# Side chains at the interface of a nanobody and an integron-associated protein

The nanobody covered a stretch of β-strands and an adjoining loop, a surface where nonpolar side chains lay among charged ones. This surface belonged to an integron-associated effector binding protein domain-containing protein from Thermodesulfobacteriota, and the sequence used may represent one domain of it.

Target sequence: MARKKLEESEYEAYFDSLSKGMKEQVAEIEVMAVGIMDKEQTGWIPCYGISYDPPEKTISIMCEYIDHNIKKPREVWVKESDSGIAAIEITGAEGYIHLLKFKEPVAI

Starting nanobody: EVQLVESGGGLVQPGRSLTLSCAASGFTVEDYIMGWYRQAPGKQRELVAAIYNSVIVYADSVKGRFTISRDNAKNSIYLQMNSLRPEDTALYYCAAMDTDDRELYWGQGTQVTVSS

All structures and effects on binding came from computation, and none was measured. Residues are numbered sequentially along each chain, without an antibody numbering scheme. Each trial made substitutions in the baseline, meaning the best binder design up to that point.

## Trial 1

R to L at position 102 replaced a CDR3 arginine that formed a salt bridge with target D38 and lay against K39. The calculation favored the substitution, and it entered the baseline. Leucine gave up the salt bridge but still touched target K39. An uncharged side chain may have been a better neighbor for that lysine than another positive charge.

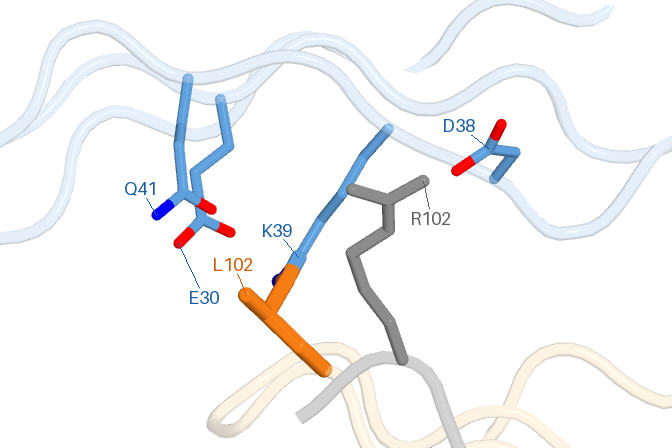
R to L at position 102, with the old side chain in gray, the new one in orange, and target E30, D38, K39 and Q41 in blue. Dashes in these pictures mark polar contacts in a single prediction; the discussion ignores those that don't recur across predictions.

## Trial 2

CDR2 received Y to F at position 52 and V to N at position 55. The tyrosine had touched target V34 and I97 and hydrogen-bonded to E89, while the valine rested on V34 and G95. The predicted effect was negative, and the baseline stood. The new complex could not be modelled reliably, leaving its contacts unknown. Either removing the hydroxyl or putting a polar amide on a nonpolar patch could have been responsible.

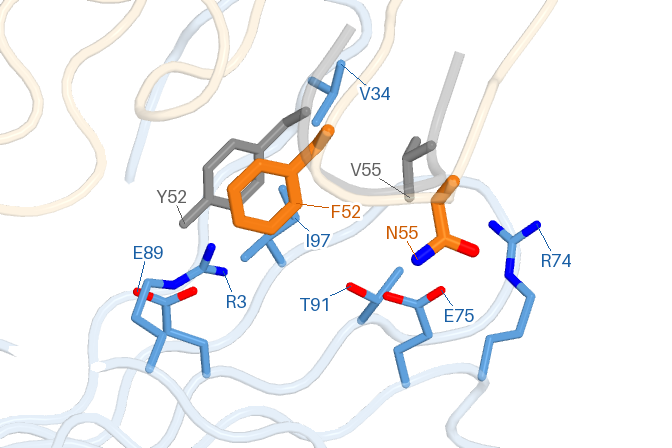
Y to F at position 52 and V to N at position 55, with target residues including V34, E89 and I97.

## Trial 3

D to Y at position 100 removed a CDR3 aspartate that paired with target K79 and hydrogen-bonded through its backbone to K101. This design was expected to be a much stronger binder and became the baseline. Tyrosine kept the backbone bond and settled against target M1, K79, A86, A87 and K101. Its ring probably covered nonpolar surface that aspartate could not use. Elsewhere, binder Y52 and S54 gained hydrogen bonds to target R3 and R74, respectively, while binder N53 lost its bond to target E89 and binder I33 drew away from the target loop.

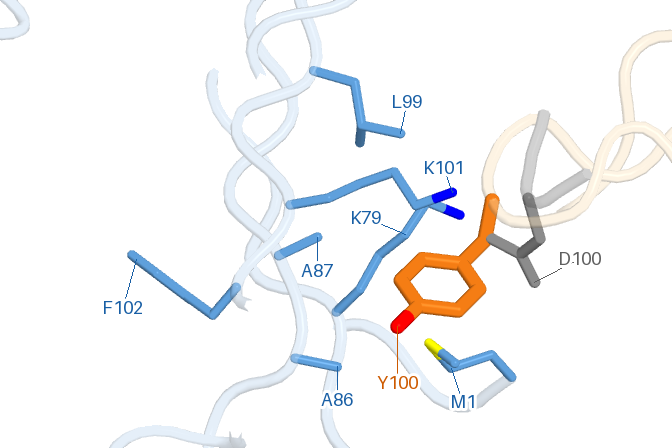
D to Y at position 100, among target residues including M1, K79, A86, A87 and K101.

## Trial 4

In CDR1, E to D at position 30 shortened a residue whose backbone hydrogen-bonded to target R3. The predicted effect was neutral, so glutamate stayed. Aspartate made the same bond, as suited a contact that did not involve the side chain.

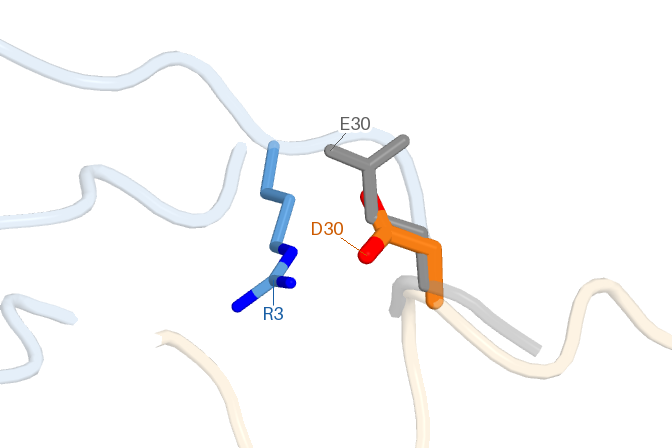
E to D at binder position 30, beside target R3.

## Trial 5

I to N at position 51 was paired with N to L at position 53, both in CDR2. The isoleucine had only grazed target V34, whereas the asparagine hydrogen-bonded to R3 and lay against E75 and W77. The calculation strongly disfavored the pair, which was dropped. Binder N51 remained peripheral, and L53 still touched target E75 and W77 but could not bond to R3. Hydrogen bonds from binder E30 to target R3 and binder S54 to target R74 also disappeared. Damage to this polar network was a plausible cause, though position 51 may have contributed.

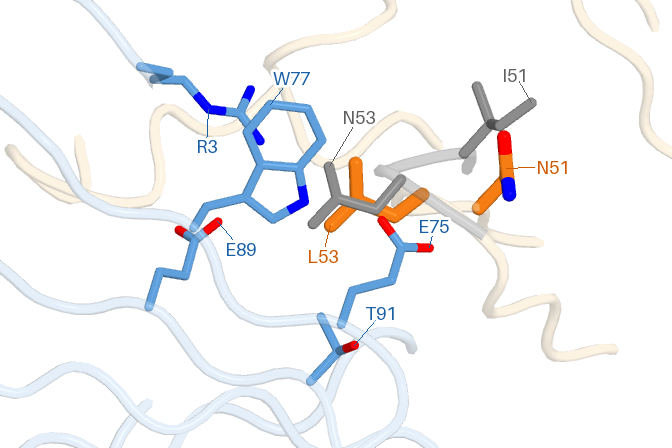
N to L at position 53 and I to N at position 51, with target residues including R3, E75 and W77.

## Trial 6

V to D at position 55 put a charge where valine had contacted target V34 and G95. By the model, the variant was far less likely to bind, and valine was retained. Aspartate formed a salt bridge with target R74, but the nonpolar contacts vanished, as did the hydrogen bonds from binder S54 to that arginine. The new ion pair apparently could not repay those losses.

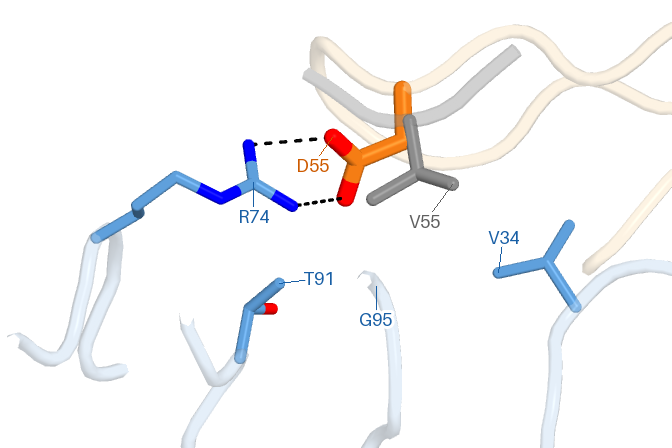
V to D at position 55, near target V34, R74, T91 and G95.

## Trial 7

The CDR1 substitution D to L at position 31 replaced a salt-bridge partner of target R3. The calculation showed no real preference, and the baseline was unchanged. Leucine leaned against the same arginine, suggesting that nonpolar contact could stand in for charge pairing here.

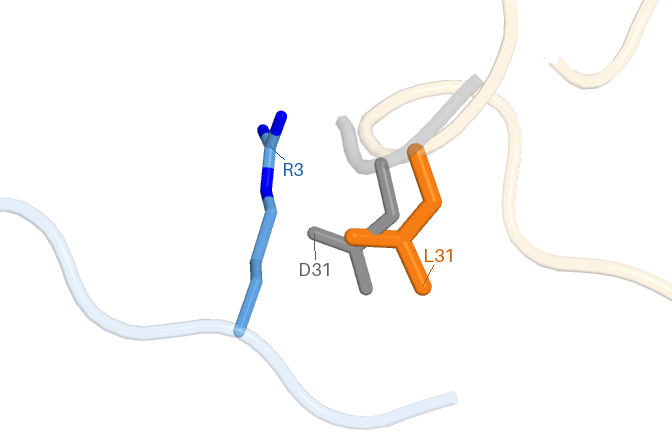
D to L at position 31, beside target R3.

## Trial 8

This trial combined N to W at position 53 with L to Y at position 102. The asparagine had engaged target R3, E75 and W77, and the leucine touched target M32 and K39. A much weaker binder was expected, so neither was kept. Tryptophan lay against target R3 and W77 without the hydrogen bond, and binder S54 lost bonds to target R74 and E75. Tyrosine preserved the leucine's contacts and added a hydrogen bond to target E30. Crowding in CDR2 seemed the likelier problem, although the substitutions were not separated.

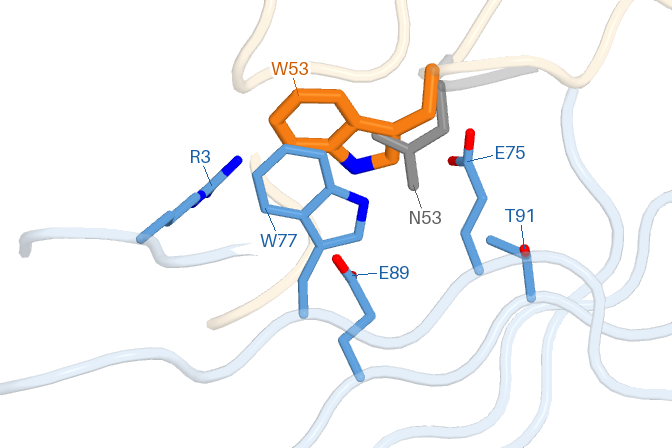
N to W at position 53, with target residues including R3, E75 and W77.

## Trial 9

V to I at position 57 enlarged a CDR2 side chain that rested on target V34. The calculation disfavored it, and valine stayed. Isoleucine touched the same residue, so the contacts did not explain the result.

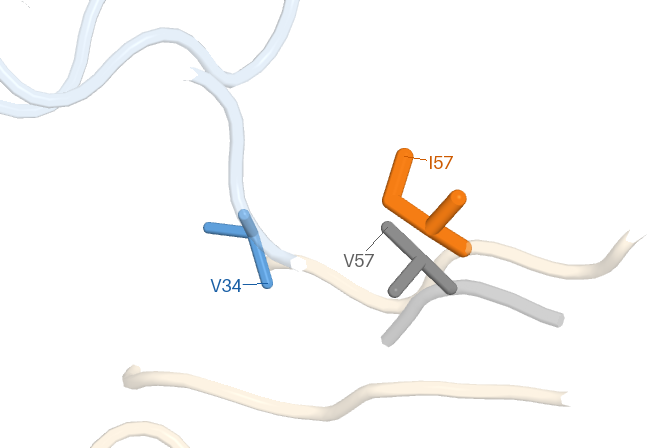
V to I at position 57, beside target V34.

## Trial 10

N to V at position 53 came with L to W at position 104, in CDR3. The asparagine had bonded to target R3 beside E75 and W77, and the leucine contacted target M37. The predicted effect was strongly negative, and both were discarded. Tryptophan still met target M37, and valine met E75 and W77. However, the bond to target R3 was gone, and binder S54 again lost bonds to target R74 and E75. That pattern pointed toward position 53 without excluding a cost from tryptophan.

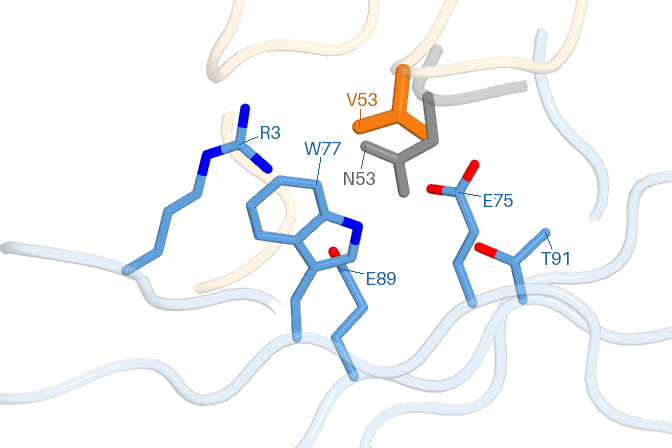
N to V at position 53, with target residues including R3, E75 and W77.

## Trial 11

CDR3 received M to Y at position 97 and L to P at position 104. The methionine had made only glancing contact with target I36, while the leucine lay on M37. The model rated this design more likely to bind, and both substitutions joined the baseline. Tyrosine hydrogen-bonded to the backbone of target G35 and pressed against M37, which proline also touched. A closer hold on the target loop may have outweighed the contacts lost between binder Y100 and target K79 and between binder L102 and target M32. Neither substitution could be credited alone.

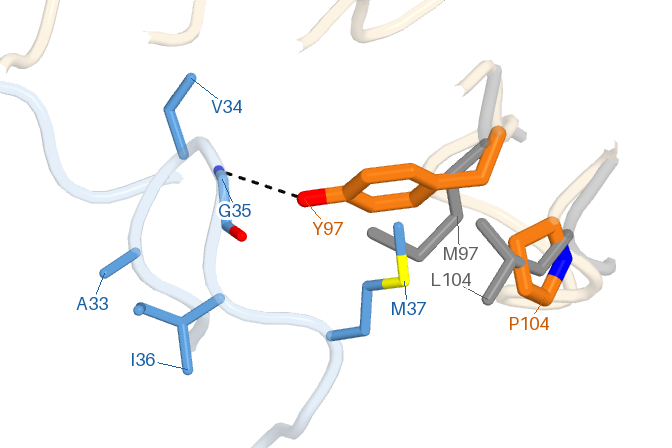
M to Y at position 97 and L to P at position 104, along target residues A33 to M37.

## Trial 12

I to V at position 33, in CDR1, accompanied P to Q at position 104. The isoleucine had scarcely reached target V34 and G35, and the proline contacted M37. Predicted binding was about the same, and the baseline stood. Valine remained marginal and glutamine still touched target M37, suggesting that this contact did not require proline.

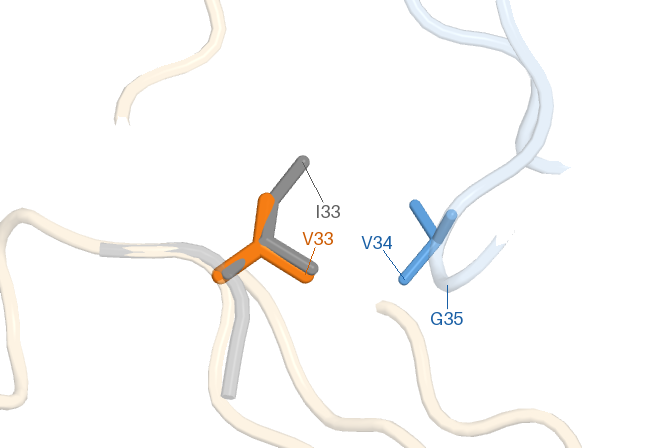
I to V at position 33, near target V34 and G35.

## Trial 13

E to D at position 30 recurred on the newer baseline, where the glutamate's backbone still bonded to target R3. The calculation neither favored nor disfavored it, and it was not adopted. The backbone bond survived, again apparently indifferent to side-chain length.

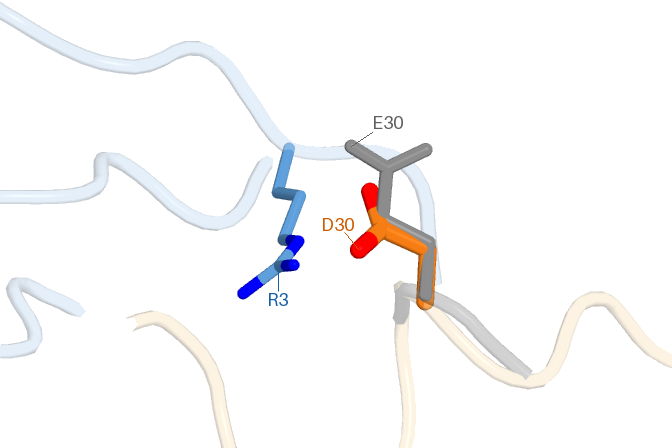
E to D at binder position 30, next to target R3.

## Trial 14

N to I at position 53 was made alone, replacing the amide that bonded to target R3 and lay against E75 and W77. The variant was expected to be a far weaker binder and was set aside. Isoleucine retained contact with target E75 and W77 but lost the R3 bond, while binder S54 lost its bonds to target R74 and binder D98 its salt bridge to target K79. This isolated substitution supported the inference that asparagine organized a polar network that hydrophobic replacements could not sustain.

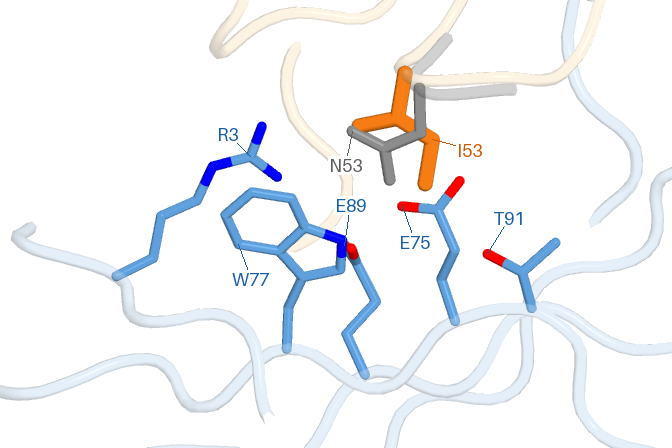
N to I at position 53, with target residues including R3, E75 and W77.

## Trial 15

L to F at position 102 introduced a ring where leucine touched target D38 and K39. There was little predicted effect, so leucine remained. Phenylalanine kept those contacts and also reached target M32 and M37, but the wider coverage brought no evident benefit.

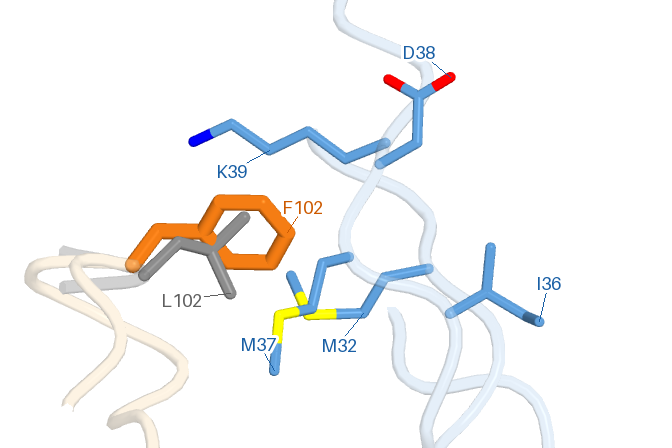
L to F at position 102, near target M32, I36, M37, D38 and K39.

## Trial 16

V to W at position 55 exchanged the small side chain on target V34 and G95 for a large aromatic one. Binding was less likely by the model, and the baseline held. Tryptophan kept those contacts and extended to target R74 and E94, but binder S54 lost its backbone bond to that arginine. The bulk may have nudged CDR2 out of place.

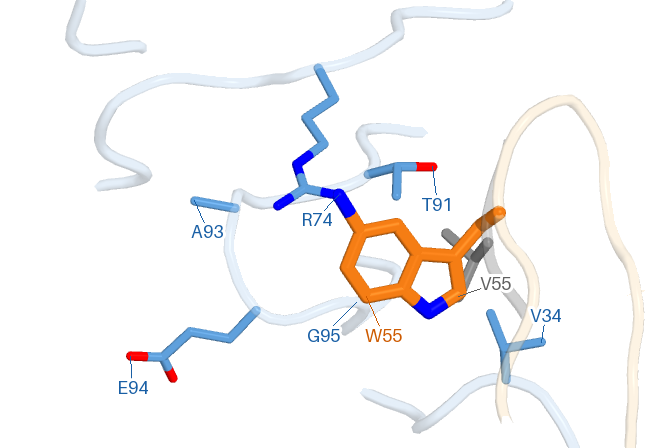
V to W at position 55, with target residues including V34, R74, E94 and G95.

## Trial 17

D to G at position 98 removed a CDR3 side chain that formed a salt bridge with target K79. The design was expected to bind about as well as the baseline and was not carried forward. Glycine made no consistent contact, while binder Y97 gained a hydrogen bond to the backbone of target I36. Either the salt bridge contributed little or the adjustment offset its loss.

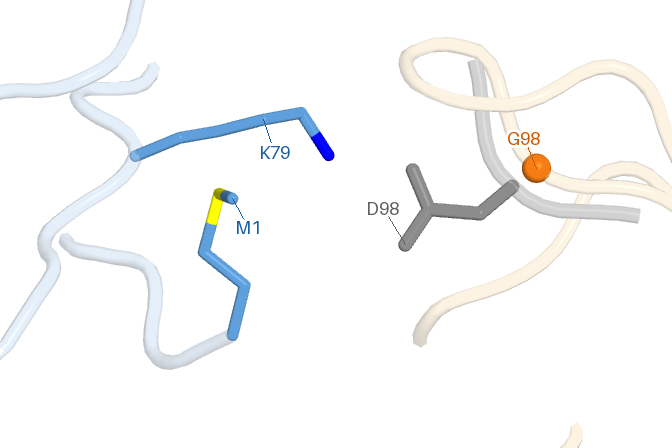
D to G at position 98, near target M1 and K79.

## Trial 18

V to L at position 55 was combined with Y to D at position 100. The valine had touched target V34 and G95, and the tyrosine covered target M1, A86, A87 and K101. The pair was heavily disfavored by the calculation and dropped. Leucine added contacts with target R74 and T91, but binder S54 lost hydrogen bonds. Aspartate paired with target K79 and gave up the ring's contacts and the backbone bond to K101. Given trial 3, losing tyrosine probably explained much of the decline.

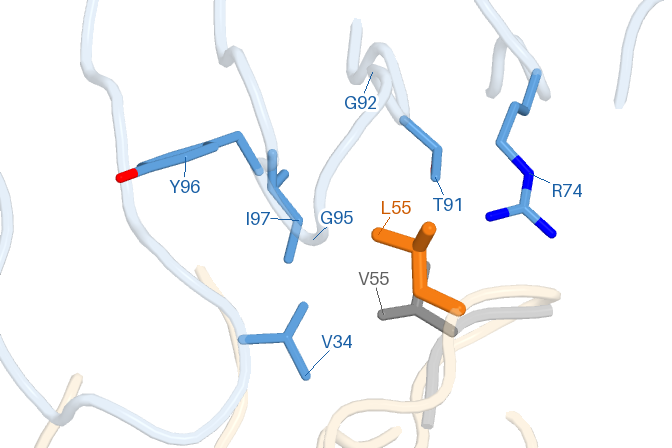
V to L at position 55, with target residues including V34, R74, T91 and G95.

## Trial 19

Y to R at position 97 replaced the tyrosine that bonded to the backbone of target G35 and rested on M37. The predicted effect was negative, so tyrosine stayed. Arginine still touched target M37 and bonded instead to the backbones of I36 and M37. A flexible, charged side chain may have cost more to immobilize and strip of water than the ring did.

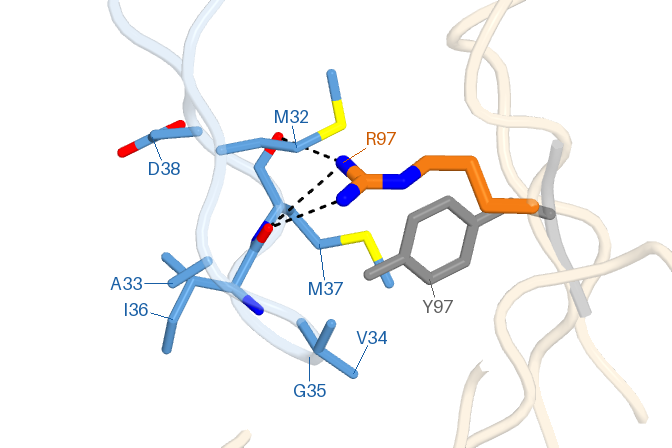
Y to R at position 97, along target residues M32 to D38.

## The resulting design

The best design was the baseline set in trial 11. It carried M to Y at position 97, D to Y at position 100, R to L at position 102 and L to P at position 104, all in CDR3. It was expected to be a much stronger binder than the start, and its interface was predicted with confidence.

Final nanobody: EVQLVESGGGLVQPGRSLTLSCAASGFTVEDYIMGWYRQAPGKQRELVAAIYNSVIVYADSVKGRFTISRDNAKNSIYLQMNSLRPEDTALYYCAAYDTYDLEPYWGQGTQVTVSS

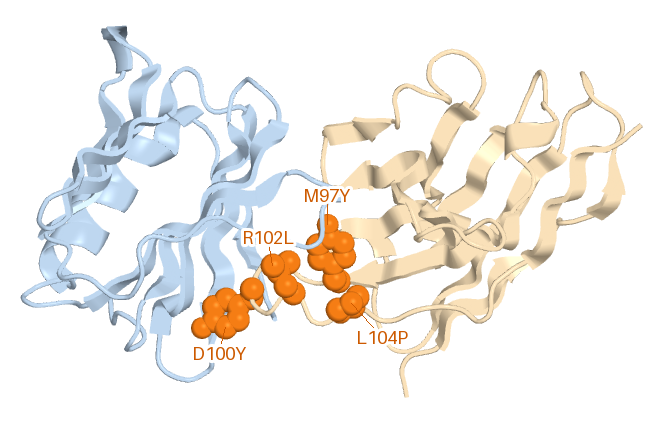
The whole final complex, with the target in pale blue, the binder in pale orange and side chains that differ from the start as orange spheres.

## What the predictions favored against this target

In CDR3, the predictions favored tyrosine at position 100, spread over the patch around target A86 and A87, and tyrosine over arginine at position 97, against target G35 and M37. Position 102 suited a nonpolar side chain such as leucine or phenylalanine, while position 104 appeared to accept proline or glutamine. Binder framework residues Y37, L47 and W106 also contacted the target loop but were never varied.

In CDR2, the predictions favored the starting chemistry: a small polar asparagine at position 53 and compact valines at positions 55 and 57 against target V34. Binder Y52 and S54 supplied hydrogen bonds to target R3, R74, E75 and E89, although neither was tested alone.

By the model, the things to avoid were hydrophobic residues at position 53, negative charge or bulk at 55, extra size at 57, and salt bridges made at the expense of nonpolar contact at 55, 100 or 102.